Researcher: The target is the flagellar protein FlgN from a Nitrospirota bacterium: MKIIESIKNILIEQINNYRSLLELLQKEKECLIDINPRGVEEISKEKDTTILKLRLLEEERIRLIDKFSAQNRMNEKINLQRLYEMTKDEDLHTIRLQLISLLQSIQELNTFNMILINRSLNFVRQSTSFLESFGLYPDHKNKAVIISKEI

The starting minibinder is: EEFFSIDFDVWLLFFSDQDLSDLQEEIEKLYKKYKKKKRKKGDDDDEEEIEEQLEKAIKKLLAVISIRRRFPIRKLKRLERLEKYITSKIS

Co-folded model of the target and the binder:
């Protein structure tokens, strides 16, 4: 069926973009470990572009699935597992397993990168509070007051 | 700023969480010495040296804080949005 081939083509393109996103998350991790905020900013731009493309591909996939549902007189949205069960298309099965593996890897690495960012922000907060006990503020404008304030 | 005149190897020293903890411990030790000398008005030469060391250590910590503040909070929000997107695709 021609709709199934169009859906598979979109899914393959989503797989390619999920692989690219995983690579970007690995590079982001390296920048976070090395405390390279400029690198994190550049990777974030590439991630935003990749995520936008994934969302556009998702919209097209949903449109095609809706056409398939209408042709088969179904009132429900069909997920990828159901589509495989109805068609017995082995490419859909392979694609589904690849997507699950990629999504799990992306989730794990994204969670790790969130932890690294939170650690860096917590260090800023803790170090700022440490300095405030001496009367310092991070903008450096009252440096000369620090020592005299604590006596 | 003196921080931008520091060569790359010294710059890397301030990017480590362990180096930050060591710098904070140094500041605490210098501050305790400063408070002890301030209470006891003896020879001021020791007090002036301790004050200079303390100020230098604080300036180093301020420089590291300024670098880490460049991680924008919106990056965390973007990672949170990505997590929600991925979770919806897995379930």
């Amino acid at each position: 069926m021609k709709i199934i081939e169009s859906i598979k083509n979109i899914l393959i393109e989503q797989i390619n973009n999920y692989r690219s996103l995983l690579e970007l998350l690995q590079k982001e991790k390296e920048c976070l470990i090395d405390i390279n905020p400029r690198g994190v900013e550049e990777i974030s731009k590439e991630k935003d572009t990749t995520i936008l493309k994934l969302r556009l591909l998702e919209e097209e996939r949903i449109r095609l699935i809706d056409k398939f549902s209408a042709q088969n007189r179904m009132n429900e949205k069909i997920n990828l597992q159901r589509l495989y069960e109805m068609t017995k298309d082995e490419d859909l099965h392979t694609i589904r397993l690849q997507l699950i593996s990629l999504l799990q890897s992306i989730q794990e690495l994204n969670t790790f990168n969130m932890i690294l960012i939170n650690r860096s922000l917590n260090f800023v907060r803790q170090s700022t509070s440490f300095l405030e006990s001496f009367g310092l503020y991070p903008d450096h404008k009252n440096k000369a007051v620090i020592i005299s304030k604590e006596i | 700023e003196e921080f931008f005149s520091i060569d790359f190897d010294v710059w890397l020293l301030f990017f480590s969480d362990q180096d930050l903890s060591d710098l904070q411990e140094e500041i605490e030790k210098l501050y305790k010495k400063y408070k002890k000398k301030k209470r006891k008005k003896g020879d001021d030469d020791d007090e002036e040296e301790i004050e200079e060391q303390l100020e230098k250590a604080i300036k180093k910590l301020l420089a590291v804080i300024s670098i880490r503040r460049r991680f924008p909070i919106r990056k965390l929000k973007r990672l949170e949005r990505l997590e929600k997107y991925i979770t919806s695709k897995i379930s």

Modeller: All structures and binding effects here are computed, not measured.

Researcher: Would L76→I and R78→I, in the binder's third helix, hurt its grip on the target?

Modeller: Yes, predicted binding weakens. L76 lay against the target's M114, I117 and N118, while R78 hydrogen-bonded to its S44 and formed a salt bridge with D48. The variant has no reliable placement. Isoleucine cannot replace those polar bonds and suits a helix less than leucine, so either mutation could matter.

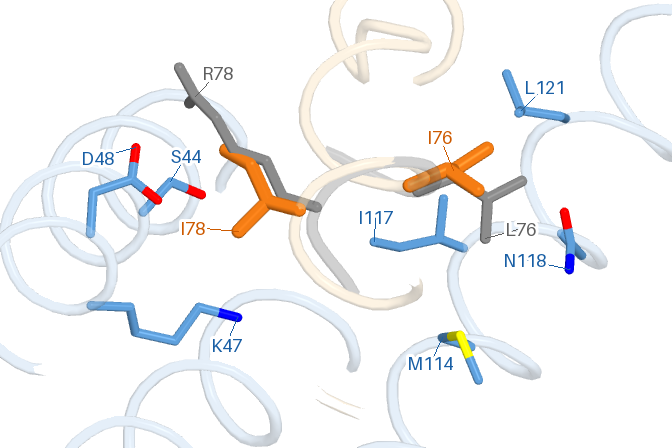
L76→I and R78→I near the target's S44, D48, M114 and I117, with old side chains gray, new ones orange and target residues blue. Throughout, dashed lines are the polar contacts of just the one model drawn; only those that persist from model to model count as bonds in the text.

Researcher: Is the starting design a stronger or weaker candidate with I27→A, E51→N and L54→P?

Modeller: Much weaker, by prediction, with no dependable binding position. Alanine shortens I27, which met the target's F130 and F134 from the second helix. The binder's E51 and L54 had no stable contacts, but proline may disrupt the third helix they belong to.

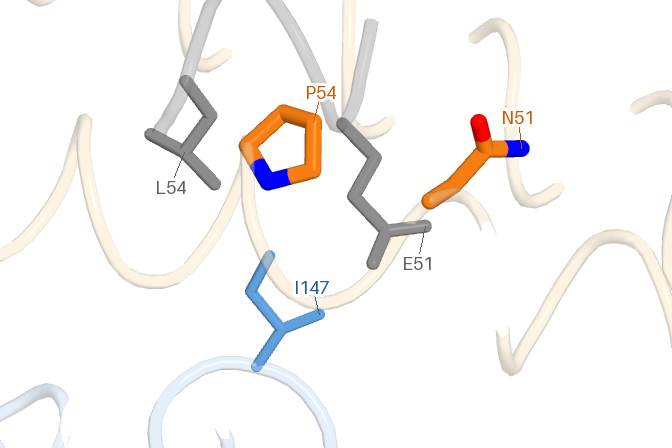
L54→P and E51→N laid onto the earlier pose, with the target's I147.

Researcher: What's the effect of I65→L and P72→A?

Modeller: Positive, as predicted, making this the best design so far. The binder's residue 65 keeps the target's S127 and adds V124, while A72 reaches the target's L121, where proline had no steady contact. Both mutations favour a helix and add nonpolar contact, so either could explain the gain.

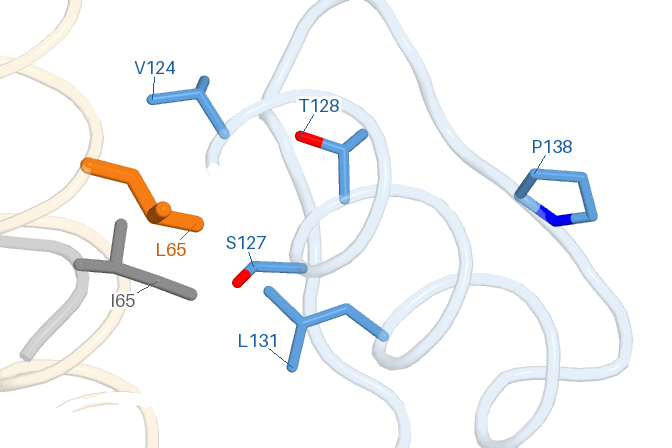
I65→L near the target's V124, S127 and L131.

Researcher: What verdict would you give L65→F, A72→R, K75→R and L79→R on that design?

Modeller: Very unfavourable; computed binding falls sharply and the placement becomes uncertain. Phenylalanine may crowd the target's V124. Arginines replace A72 beside the target's L121, L79 against its M114 and I117, and K75, which bonded to its E28 and S44. Charge on those nonpolar patches is a plausible cause.

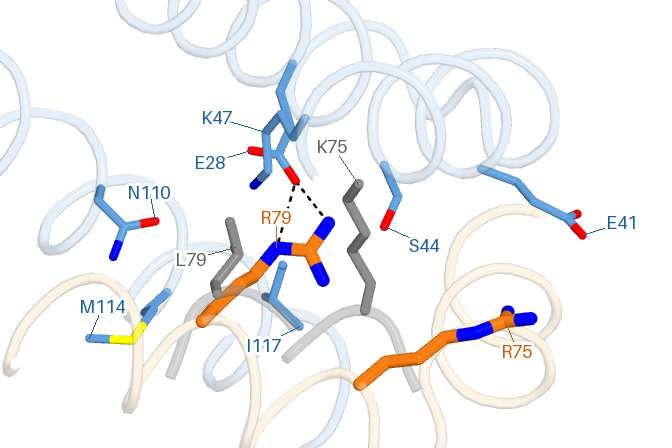
L79→R and K75→R near the target's E28, S44, M114 and I117.

Researcher: Would I58→M, L62→R and E83→Q hurt the grip?

Modeller: No, they are predicted to improve it, and this becomes the best design so far. M58 moves from the target's I147 to L131 and F134, and R62 retains its L131. Q83 still meets the target's M114, but its amide, which can donate as well as accept hydrogen bonds, now bonds to N110, T111 and the Q107 backbone. The whole binder shifts too, so credit is hard to assign.

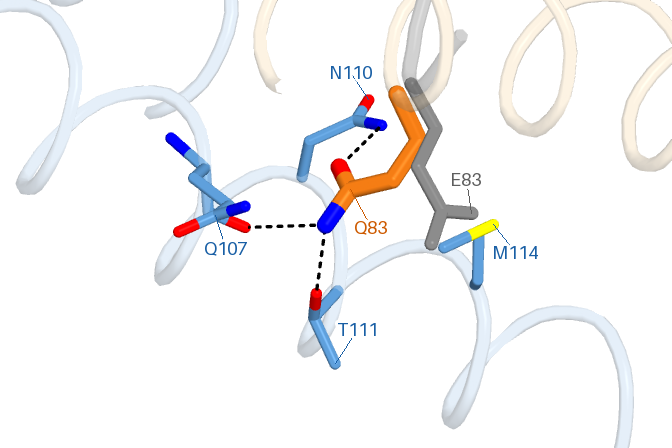
E83→Q among the target's Q107, N110, T111 and M114.

Researcher: Stronger or weaker with I6→Y, I27→W, L61→W and Q83→T?

Modeller: Weaker, the predictions suggest. T83 keeps only the bond to the target's N110, probably being too short for the rest. W27 holds the target's F134 but loses F130, while W61 keeps its F130 and L131. Y6, in the first helix, merely grazes the target's E41.

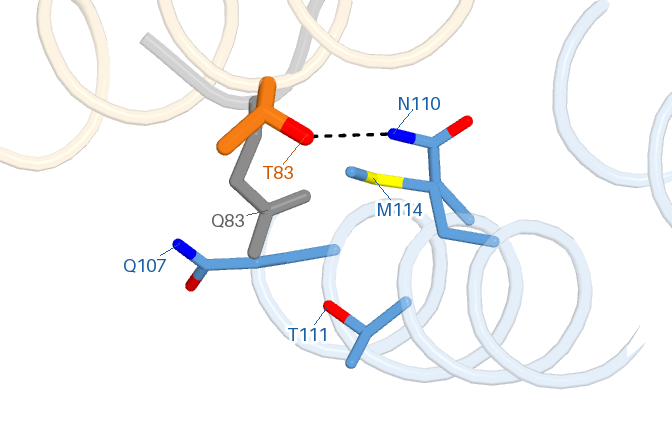
Q83→T near the target's Q107, N110, T111 and M114.

Researcher: What's the effect of L20→I, Q24→K, E28→R and Y85→W?

Modeller: Positive in the predictions, so this is now the best design so far. Y85 touched only the target's R55, whereas tryptophan's broader ring also covers Y18, I51 and L54. In the second helix, I20, K24 and R28 preserve contacts with the target's F123, S127 and F130. The extra nonpolar coverage is a likely contributor, though it isn't tested alone.

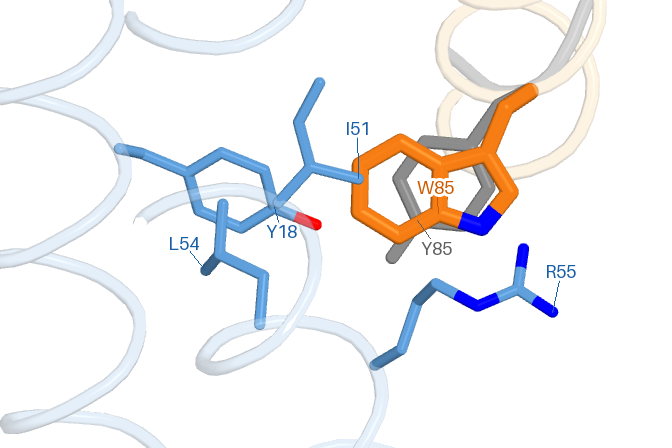
Y85→W beside the target's Y18, I51, L54 and R55.

Researcher: Your verdict on I27→M, R28→H, L65→R and T87→S?

Modeller: Strongly unfavourable; modelled binding drops a long way. R65 gains a hydrogen bond to the target's T128 but leaves S127 and brings charge beside V124, which may be costly. M27 loses the target's F134, and the binder's K24 loses its bond to S127. H28 and S87 keep their target partners, F130 and Q107.

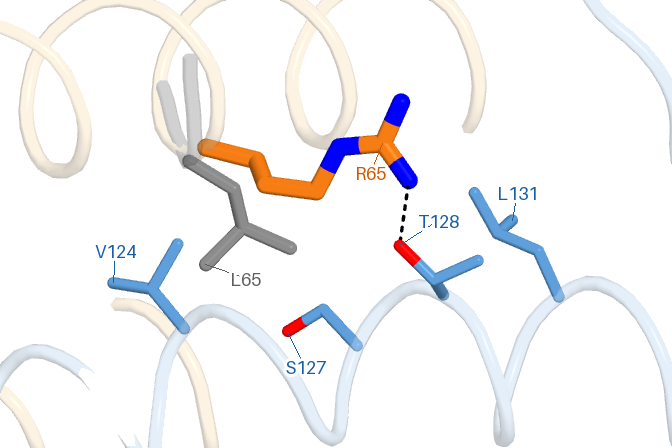
L65→R near the target's V124, S127 and T128.

Researcher: Would F3→Y and K89→E hurt the grip?

Modeller: No, predicted binding holds about steady, and the best design so far stays. The binder's residue 3, in a loop, has no lasting contact either way. E89 turns a salt bridge with the target's E58 into a like-charge pairing while still touching L103. That bridge apparently matters little.

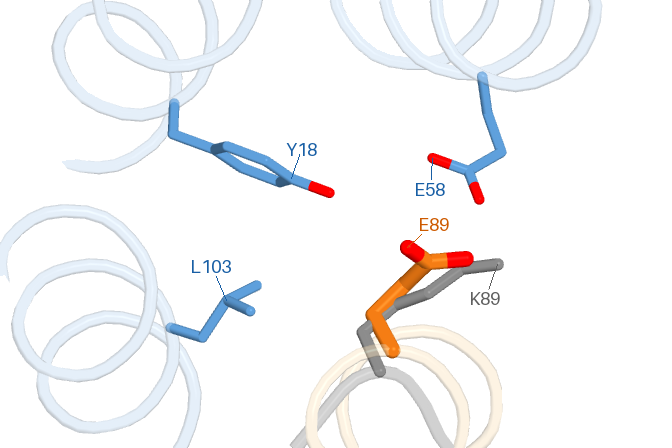
K89→E beside the target's E58 and L103.

Researcher: Stronger or weaker with L79→M, E80→R and Q83→M?

Modeller: Neither; it is predicted to be about equivalent and isn't kept. M79 preserves most of leucine's contacts, including the target's M114 and I117, while R80 only brushes M114. M83 gives up glutamine's hydrogen bonds but lies along the target's Q107, N110 and T111. Reach may count there as much as polarity.

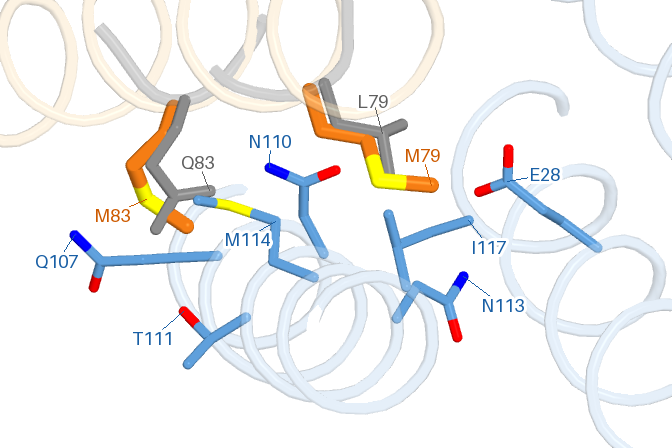
L79→M and Q83→M along the target's Q107, N110, T111, M114 and I117.

Researcher: The effect of I20→A, E55→Q, L61→M and I90→V?

Modeller: Negative, as computed. V90, at the binder's tip, keeps the target's L103 but loses Q104 and Q107, and M61 keeps its L131 but loses F130. A20 still meets the target's F123, and the binder's residue 55 makes no steady contact either way. Reduced packing is the likely cost.

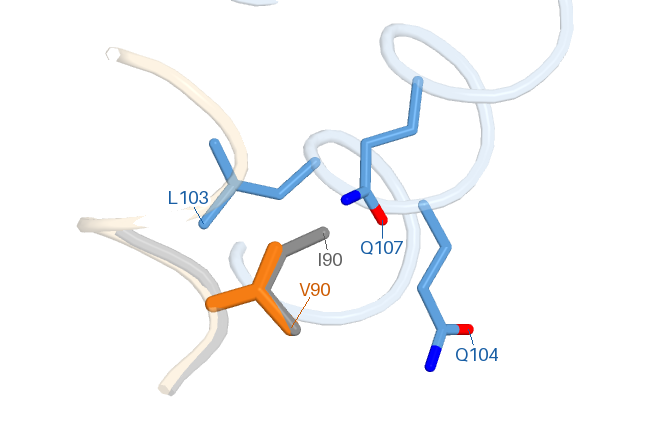
I90→V near the target's L103, Q104 and Q107.

Researcher: What verdict for L61→H, R69→I, L76→V and L82→E?

Modeller: Very unfavourable; predicted binding falls steeply, with no trustworthy docking position. R69 hardly touched the target, but the leucines covered it: L61 at its F130 and L131, L76 at M114 and I117, and L82 at I51 and N110. Polar or shorter replacements probably suit those largely nonpolar surfaces poorly.

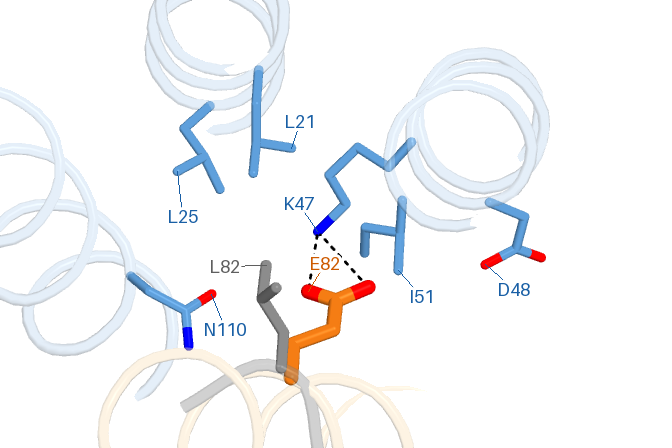
L82→E near the target's K47, D48, I51 and N110.

Researcher: Would I27→L, K75→R and E80→V hurt the grip?

Modeller: No, binding is expected to stay about level, so nothing is carried forward. L27 keeps the target's F130 and F134, and V80 just skims its M114. R75 loses the target's S44 and I117 but trades a salt bridge with E28 for one with E41. This suggests K75→R was not the main problem when it appeared earlier.

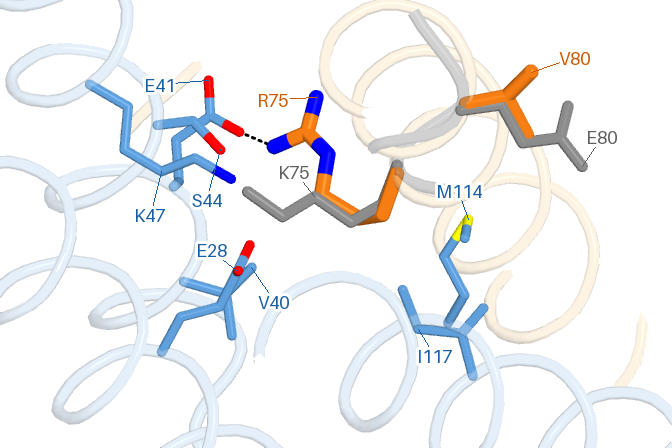
K75→R and E80→V near the target's E28, E41, S44 and M114.

Researcher: Stronger or weaker with K24→F, L65→I and L82→E?

Modeller: Far weaker, by prediction. F24 cannot hydrogen-bond to the target's S127, and I65 exchanges its V124 for L131. E82 pairs with the target's K47, but sits near the like-charged D48 and against nonpolar I51. The binder's nearby L79 and I86 lose contacts too. Both trials containing L82→E fare badly, though neither isolates it.

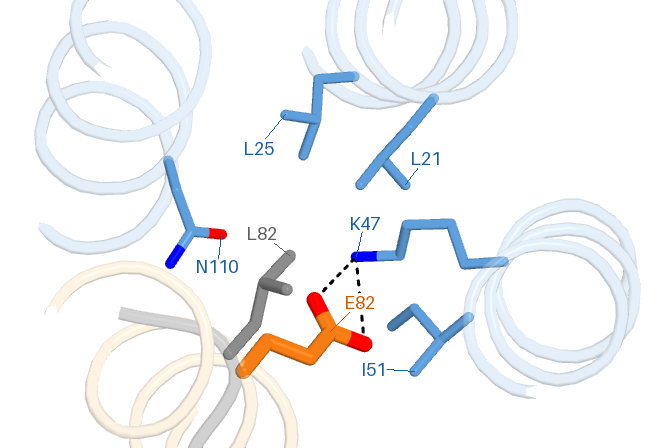
L82→E beside the target's K47, I51 and N110.

Researcher: And the effect of Y31→I, M58→G, R69→Q and R78→Q?

Modeller: Neutral, in the predictions. Q78 replaces the salt bridge to the target's D48 with hydrogen bonds to D48 and S44, so charge seems optional there. G58 gives up nearly all of methionine's contact. However, I31 adds the target's I151 to F134, and Q69 settles against its V124, perhaps compensating.

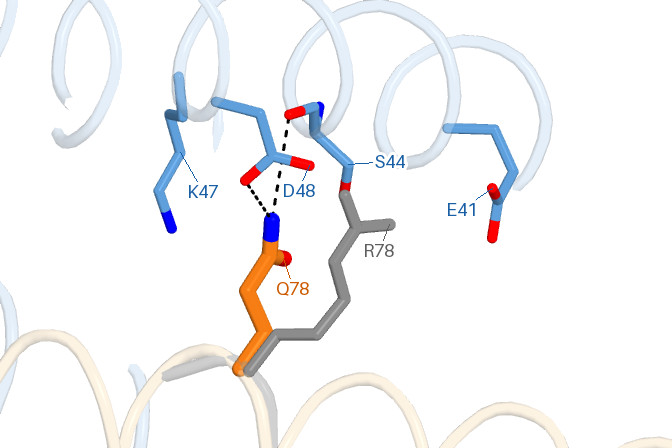
R78→Q near the target's S44 and D48.

Researcher: Which design comes out best overall?

Modeller: The one carrying L20→I, Q24→K, E28→R, I58→M, L62→R, I65→L, P72→A, E83→Q and Y85→W. It is predicted to bind far better than the start, with a confidently modelled interface.

Its sequence is: EEFFSIDFDVWLLFFSDQDISDLKEEIRKLYKKYKKKKRKKGDDDDEEEIEEQLEKAMKKLRAVLSIRRRFAIRKLKRLERLQKWITSKIS

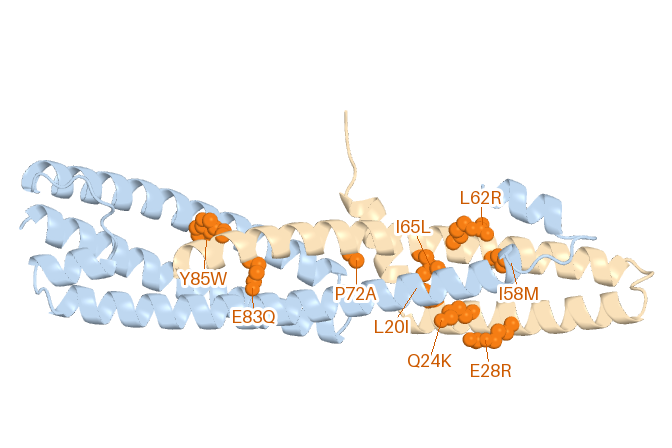
The final complex, with the target pale blue, the binder pale orange and side chains that differ from the start as orange spheres.

Researcher: What does this target want from a binder?

Modeller: The predictions favour a long third helix laying nonpolar side chains along the target's helices. That means leucine at binder positions 61 and 65 for the target's V124, F130 and L131, alanine at 72 for its L121, and leucine at 76 and leucine or methionine at 79 for its M114 and I117. Further along, L82 and W85 cover the target's I51 patch, and I86 and I90 its L103 and Q107. From the second helix, isoleucine or leucine at 27 covers the target's F130 and F134.

Binder position 83 appears to want a long, uncharged side chain, and 24 a hydrogen bond to the target's S127. Positions 75 and 78 suit long polar residues, while the salt bridges at 78 and 89 look dispensable.

The predictions argue against charge at binder positions 65, 79 and 82, shorter side chains at 83 and 90, and proline within the third helix. Every trial combines mutations, so these preferences remain inferences.